The target was aq_532, an uncharacterized protein from Aquifex aeolicus. Its binding site lay on helices from two stretches of the chain, and the binder was an antibody Fv, numbered sequentially along VH and along VL. All structures were computational models of the complex, and the binding outcomes were predicted from them rather than measured.

Target sequence: SDYLLRAESLFSQLKDANAKEETPYLYGKVKGYYEAIKLYAVEYKEDRIKTLFTLMSKNTKKAVRGAYTEREPLTELITFEPRVYFEEYCDGIMDECFYEKHYEKEKFIELVDYFSLKRRVEFLRNHEGKYCAPFDFGMAEALFNAVSLELMQEKPDEKVLIALREKLEPILVMAEEKLRYAMKKELPCYRNRLSEHIGYWKP

Starting design: VH: QVTLKESGPTLVKPTQTLTLTCTFSGFSLSTFGVGVAWIRQPPGKALEWLADIYFDDDEDYYPALKNRLTITKDTSKNQVVLTMTNMDPVDTATYYCARIETFYDTQGPFDYWGQGTLVTVSS VL: EIVLTQSPDFQSVTPKEKVTITCRASQSIGNHIHWYQQKPDQYPKLLIKYASESTSGVPSRFSGSGSGTDFTLTINSLEAEDAATYYCQQSYYLPWTFGQGTKVEIK

Modelled complex:
Amino acid sequence: SDYLLRAESLFSQLKDANAKEETPYLYGKVKGYYEAIKLYAVEYKEDRIKTLFTLMSKNTKKAVRGAYTEREPLTELITFEPRVYFEEYCDGIMDECFYEKHYEKEKFIELVDYFSLKRRVEFLRNHEGKYCAPFDFGMAEALFNAVSLELMQEKPDEKVLIALREKLEPILVMAEEKLRYAMKKELPCYRNRLSEHIGYWKP
Amino acid sequence: QVTLKESGPTLVKPTQTLTLTCTFSGFSLSTFGVGVAWIRQPPGKALEWLADIYFDDDEDYYPALKNRLTITKDTSKNQVVLTMTNMDPVDTATYYCARIETFYDTQGPFDYWGQGTLVTVSS
Amino acid sequence: EIVLTQSPDFQSVTPKEKVTITCRASQSIGNHIHWYQQKPDQYPKLLIKYASESTSGVPSRFSGSGSGTDFTLTINSLEAEDAATYYCQQSYYLPWTFGQGTKVEIK
Repeated sequence: SDYLLRAESLFSQLKDANAKEETPYLYGKVKGYYEAIKLYAVEYKEDRIKTLFTLMSKNTKKAVRGAYTEREPLTELITFEPRVYFEEYCDGIMDECFYEKHYEKEKFIELVDYFSLKRRVEFLRNHEGKYCAPFDFGMAEALFNAVSLELMQEKPDEKVLIALREKLEPILVMAEEKLRYAMKKELPCYRNRLSEHIGYWKP
Repeated sequence: QVTLKESGPTLVKPTQTLTLTCTFSGFSLSTFGVGVAWIRQPPGKALEWLADIYFDDDEDYYPALKNRLTITKDTSKNQVVLTMTNMDPVDTATYYCARIETFYDTQGPFDYWGQGTLVTVSS
Repeated sequence: EIVLTQSPDFQSVTPKEKVTITCRASQSIGNHIHWYQQKPDQYPKLLIKYASESTSGVPSRFSGSGSGTDFTLTINSLEAEDAATYYCQQSYYLPWTFGQGTKVEIK
């Protein structure tokens, strides 16, 4: 509850700065971190709440500053990089040996389809998601960062991972639809950056 | 235990550049959420925030002094450096470095302070 | 820039009496106000954070209250070692700013 009171103060700062209109990507990112914090508050995971609140606070400060300076930078993308190992098995009938690739925390990676989420978020990040779908992309990026941070824990919480994925998916889809439409119609948000992305997107 | 200590010249001539180093222990700027700030206090006057730098290299400066200030860090040495150009007698003050409360709010209070170093600007 | 105005600038108080120091912000800052104590020739020490949260090692006679624009630091029973200058500081909007200070002396 202390975190919720402090979060309300951060949203007041964003409102006073008109951040929803001036820095919609960062505003979305703050909202995403807030939604993740609320999920952890149900489970009362203080150390994880503290990390997410730091990110929320940092992005709030950047949104307020960006509203005054008319600059809105991309902020942190947090990715989980699992270790890879191989298990050998041999087929006695075929007289061949093969190696099976495995990841640390494979169960949790599969639970949220992590590599797919990573690719989708990275695609938005690299193809003007900040400009064409700022709020949804920012929010999706924050929720994705929360997934990554949970996977980095010694013992990831399956219940939280499922809840994060359930919140993340519809927002990510919305951002992707907005970007796809902007690319198809060559909207200014995408077209003004086209020289950097020639040949990237094929339907 | 958290400690911070300021070091640098105590006497500077007008127009010269001041370089102050904050050396700290008990925490690291590689730690998530951590920030360090510089605050000054002219003799007999109020405290004045100058600049801060965070774990993620984000930097903030007092707007009126932004063109004169540079803050940098060396995480491996647990040091933060403040450079202030074109010093003037009005800049005579005790200069402190302080830690910004670390793991909750990068807009938090200054929870640990150095002892301060008096810098006099005089011809 | 958010201006913090403290009142009074100076108090001379009989030991064991109550001290009240106010800090008024030029705009609403929620609870993003912090209080510091600076004894003569010493560095400032954080007393109260976020308007009312006490910090470790701070005597219970120190308390803070308020929200929005009006904040108060209270010393319920002044001790000799409490003679100091007290500052409020806001962390709502950059630049971070301090009040002008309130000096408290023992009468």

The first variant combined VH F55Y and Y104L. Phe55, in CDR-H2, had rested against target Lys58, while Tyr104, in CDR-H3, had touched target Tyr3 and Lys50 and hydrogen-bonded through its backbone to Thr54. Benchmarked against the starting design, the variant ranked lower for predicted binding. It could not be placed reliably on the target, so contacts offered no explanation, and it was dropped.

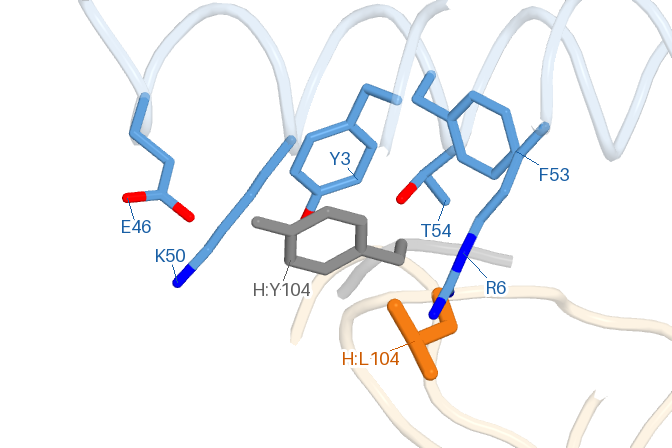
VH Y104L near target Tyr3, Lys50 and Thr54, with the old side chain gray, the new one orange and target residues blue. Only one of the repeated predictions is pictured each time, with dashes for its possible hydrogen bonds; some don't hold up in repeat predictions, and the text doesn't count them.

The next variant carried VH F55W, F103Y and T106A. Phe55 had touched target Lys58; in CDR-H3, Phe103 had contacted target Lys50 and Thr54, and Thr106 had hydrogen-bonded to target Ser57 through both backbone and side chain. In the predictions, this looked like a better binder, and it became the working design. Trp55 and Tyr103 preserved the earlier contacts, while Ala106 kept the backbone bond and packed against target Lys58, which also gained a salt bridge to VH Asp58. Closer enclosure of that lysine may have helped, although no substitution could be credited alone.

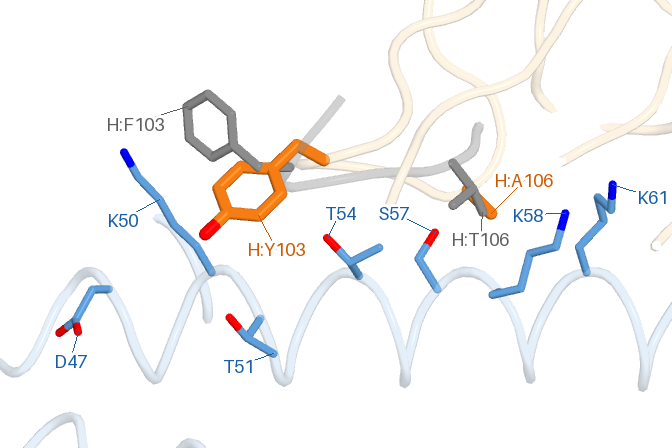
VH T106A and F103Y beside target Lys50, Thr54, Ser57 and Lys58.

VH D60N was then paired with the reversion A106T. Asp60, in CDR-H2, had formed salt bridges with target Lys61 and Arg65, and Ala106 had contacted target Ser57 and Lys58. The pair sharply lowered predicted affinity and left no dependable binding geometry. Removing a charge opposite basic residues was a plausible cause, as was crowding by the branched threonine.

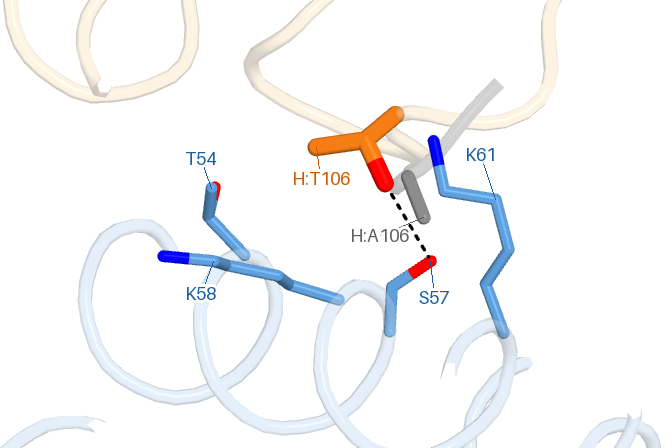
VH A106T among target Thr54, Ser57, Lys58 and Lys61.

Another variant joined VH W55F, D56N and A106T. All three outgoing residues had contacted target Lys58, with Asp56 of CDR-H2 forming salt bridges to it and to target Lys62. Against the working design, the variant ranked far lower for predicted binding. Its position on the target was uncertain, but a smaller ring and a lost charge may together have undermined recognition of Lys58.

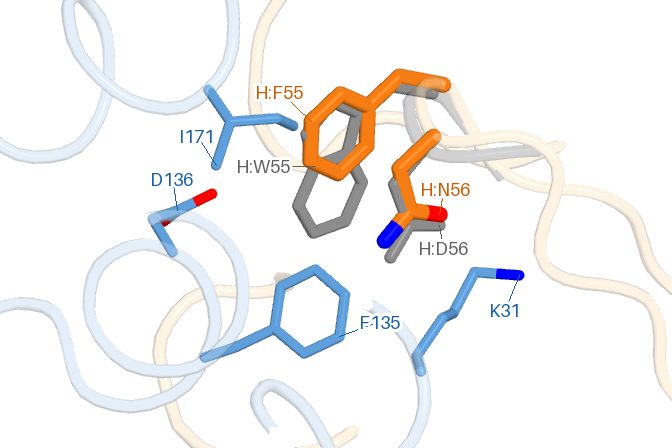
VH D56N and W55F, with the previous binder superimposed on the new pose, near target Lys31, Phe135, Asp136 and Ile171.

VH W55T alone replaced the indole that had lain against target Lys58. The modeled variant looked like a much worse binder than the working design. No trustworthy pose emerged, but the isolated change suggested that this position needed a broad surface, such as an aromatic ring offers to the aliphatic stem of lysine.

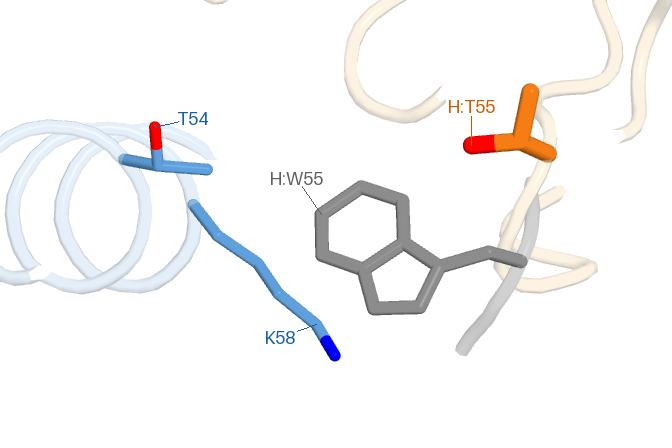
VH W55T beside target Thr54 and Lys58.

VH A106T was next combined with VL Y92H. Ala106 had contacted target Ser57 and Lys58, and Tyr92, in CDR-L3, had packed against target Gln13 and hydrogen-bonded to its backbone. Together the substitutions greatly reduced computed affinity, and the complex was poorly defined. Histidine may have lacked the reach of tyrosine, though the threonine could equally have been responsible.

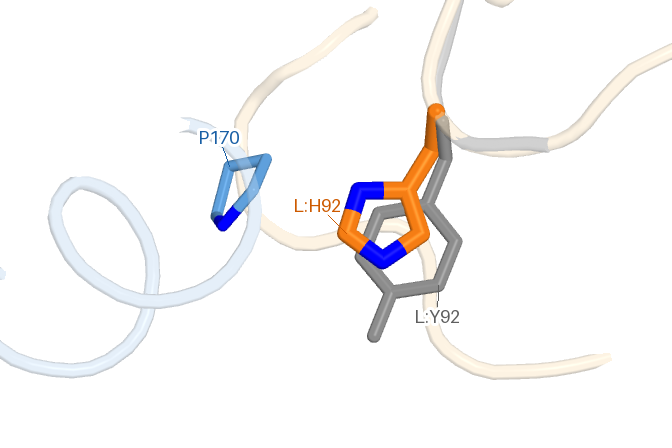
VL Y92H near target Pro170, with the previous binder superimposed on the new pose.

VH D60V with A106T altered the aspartate that had bridged target Lys61 and Arg65 and the alanine beside target Ser57 and Lys58. This variant ranked far below the working design in predicted binding, again without a reliable pose. Every variant restoring Thr106 had fared badly, which cast suspicion on it. However, each carried other substitutions, and the starting design had accommodated threonine.

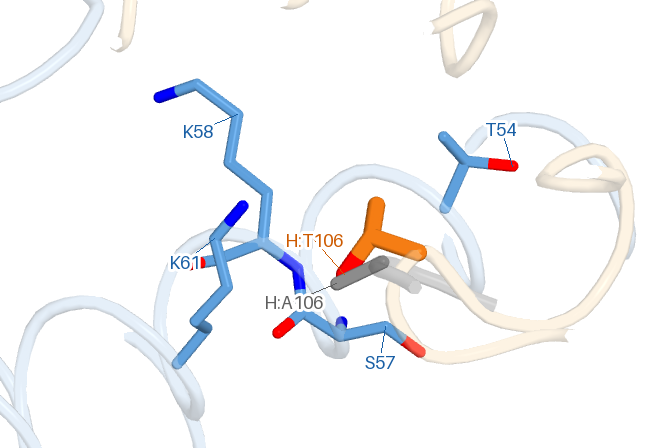
VH A106T with target Thr54, Ser57, Lys58 and Lys61.

VL H32Y changed a CDR-L1 histidine that had only grazed target Ser9 and Gln13. The variant looked like a better binder in the predictions and became the working design. Tyr32 packed against Ser9, perhaps because its longer side chain spanned the gap more fully. Elsewhere, VH Trp55 reached target Thr54, and VH Asp105 exchanged a hydrogen bond with target Ser57 for a salt bridge with target Arg6.

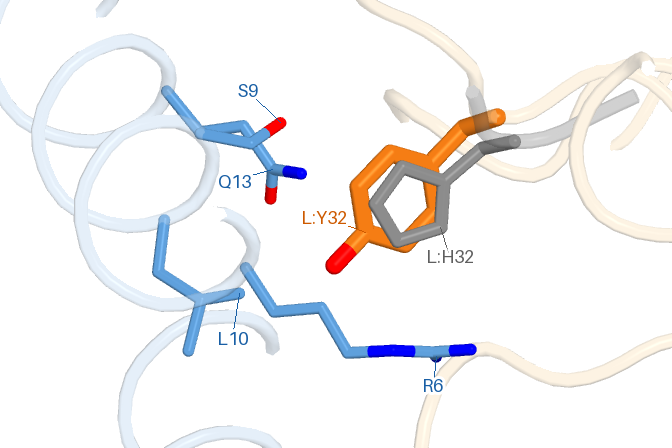
VL H32Y facing target Arg6, Ser9, Leu10 and Gln13.

VH T102G removed the side chain of a CDR-H3 residue that had made only marginal contact with target Thr54. The substitution lowered predicted affinity and was not retained. Gly102 gained a backbone hydrogen bond to Thr54, but packing was lost between VH Trp55 and Thr54 and between VH Tyr103 and target Lys50. Target Lys61 also switched its salt bridge from VH Asp58 to VH Asp52. Glycine may have made the loop too flexible to support its neighbors.

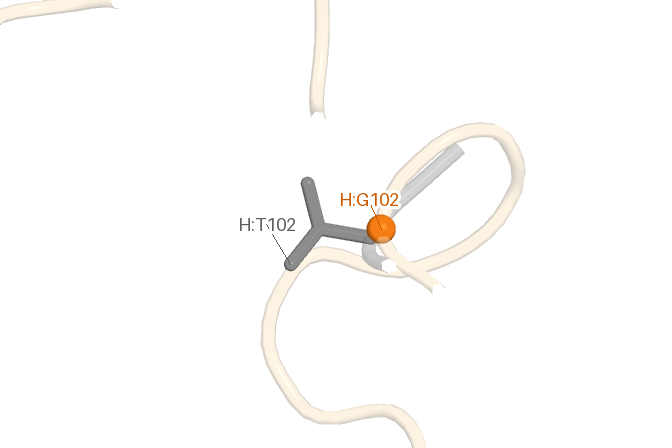
VH T102G, with no target residue close enough to be drawn.

VH Q107E placed a charge on a CDR-H3 residue that had hydrogen-bonded to target Gln13 and lain against target Lys61. Compared with the working design, it ranked far lower for predicted binding, and no credible pose was obtained. The nearby lysine was evidently not enough to make an acid favorable. Glutamate cannot donate a hydrogen bond as the amide can, and burying its charge may have been costly.

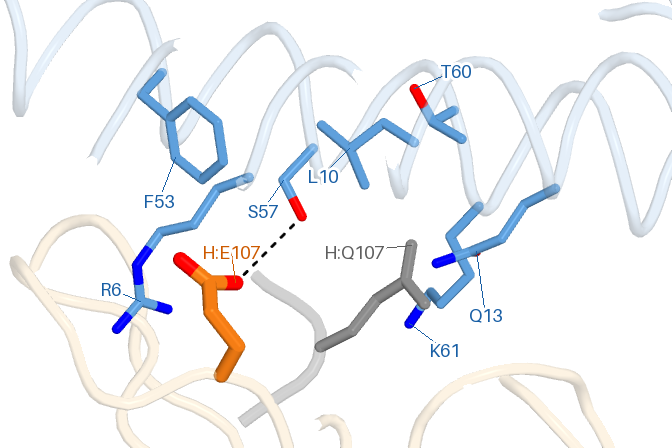
VH Q107E among target Gln13, Ser57, Thr60 and Lys61.

VH T102A shortened the threonine at the fringe of target Thr54. The modeled variant looked like a better binder and was carried forward as the working design. Ala102 still scarcely reached Thr54, while VH Tyr104 lost contact with target Tyr3, and VH Asp105 lost its interactions with target Arg6 and Phe53. The contacts therefore did not explain the gain. Alanine may have relieved bulk within the loop without the flexibility of glycine.

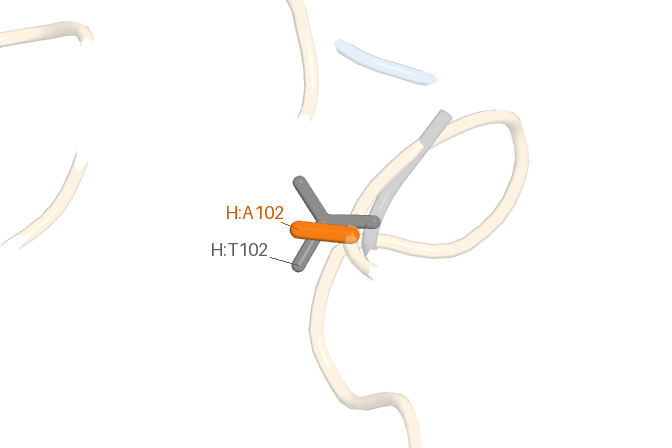
VH T102A, with no target residue within drawing distance.

VH F32H changed a CDR-H1 ring that had packed across target Thr51, Thr54 and Leu55. It cut predicted affinity steeply. His32 kept Thr54 and Leu55 but lost Thr51, and VH Trp55 and Tyr103 lost their packing against target Thr54 and Lys50, respectively. The smaller, more polar imidazole probably suited this patch of methyl groups less well.

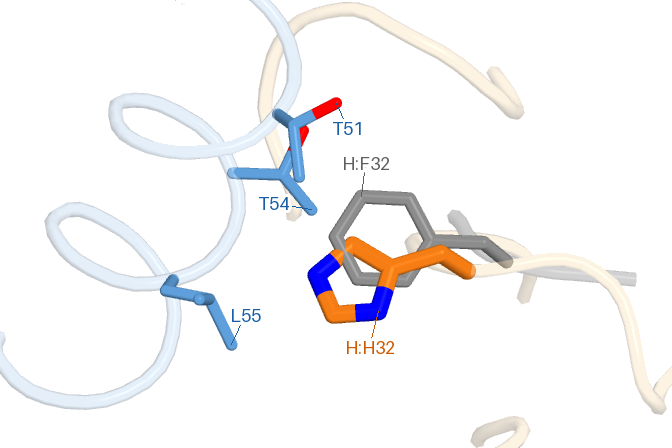
VH F32H against target Thr51, Thr54 and Leu55.

VH W55D, Y104I and D105T were introduced together. Trp55 had covered target Thr54 and Lys58, and Asp105 had only brushed target Arg6 and Ser57. Tyr104 had packed against target Arg6, Lys50 and Phe53, with hydrogen bonds to Asp2 and, through its backbone, Thr54. The variant ranked far below the working design for computed binding. Asp55 formed a salt bridge with Lys58, and Thr105 packed against Phe53 and Ser57. Ile104 kept the backbone bonds and reached target Tyr3 but lost Asp2 and Arg6. The new contacts apparently could not replace the aromatic rings, although individual effects were not separable.

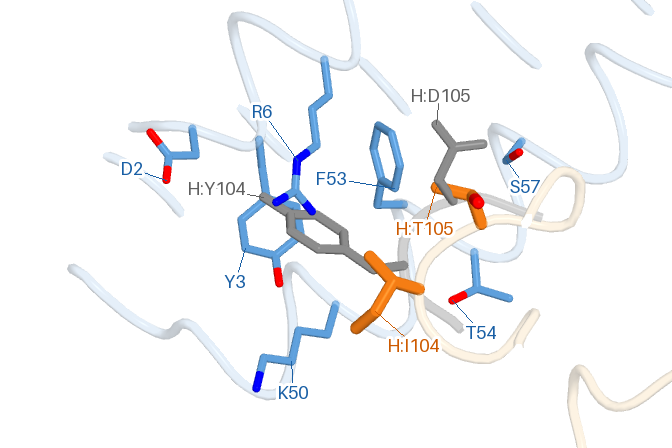
VH Y104I and D105T near target Asp2, Tyr3, Arg6, Lys50, Phe53 and Ser57.

VH Y54W and Y104N replaced a CDR-H2 tyrosine that had touched target Lys58 and the CDR-H3 tyrosine that had spanned target Asp2, Arg6, Lys50, Phe53 and Thr54. In the predictions, this looked like a much worse binder than the working design. Trp54 made only glancing contact with target Lys58 and Lys61, and Asn104 engaged only target Tyr3, without the backbone bonds to Thr54. Poorer packing at either position could have accounted for the decline.

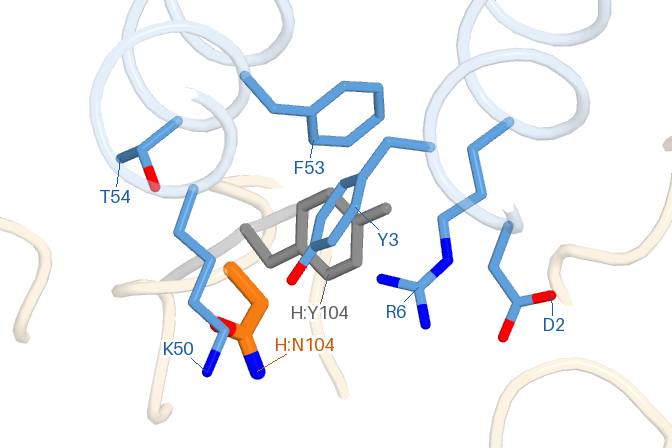
VH Y104N near target Asp2, Tyr3, Arg6, Lys50, Phe53 and Thr54.

The best design overall carried VH F55W, T102A, F103Y and T106A with VL H32Y. It ranked far above the starting design for predicted binding, and its interface was modeled with confidence.

Final design: VH: QVTLKESGPTLVKPTQTLTLTCTFSGFSLSTFGVGVAWIRQPPGKALEWLADIYWDDDEDYYPALKNRLTITKDTSKNQVVLTMTNMDPVDTATYYCARIEAYYDAQGPFDYWGQGTLVTVSS VL: EIVLTQSPDFQSVTPKEKVTITCRASQSIGNYIHWYQQKPDQYPKLLIKYASESTSGVPSRFSGSGSGTDFTLTINSLEAEDAATYYCQQSYYLPWTFGQGTKVEIK

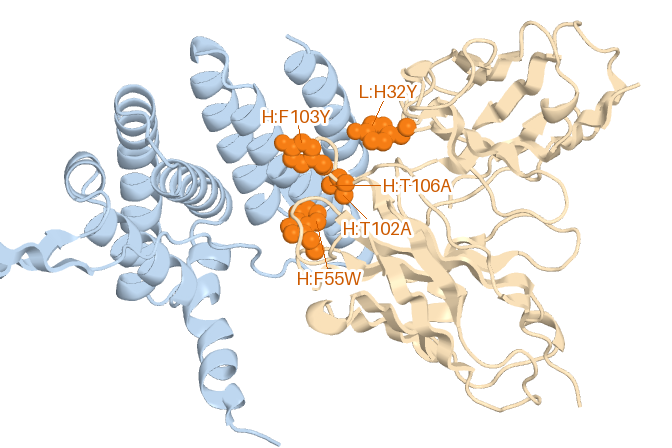
The final complex, with the target pale blue, the binder pale orange and side chains that differ from the start shown as orange spheres.

Overall, the predictions favored a binder that met the target's basic stretch of Lys58, Lys61, Lys62 and Arg65 with both charge and packing. Acids at VH 56, 58 and 60 supplied the salt bridges, while VH Tyr54 and Trp55 and VL Leu94 and Trp96 packed against the same stretch. VH Tyr104 linked the two parts of the site, and VL Tyr92 and Tyr93 covered the region around target Gln13. Single substitutions supported phenylalanine at VH 32, a large aromatic residue at VH 55, a neutral amide at VH 107, alanine at VH 102 and tyrosine at VL 32, although the last two made little direct contact in the final model. Support for alanine at VH 106 and tyrosine at VH 104 came only from combined changes. The predictions disfavored smaller polar residues in place of the contacting rings, glycine at VH 102, glutamate at VH 107, and variants that removed a CDR-H2 acid while restoring VH Thr106.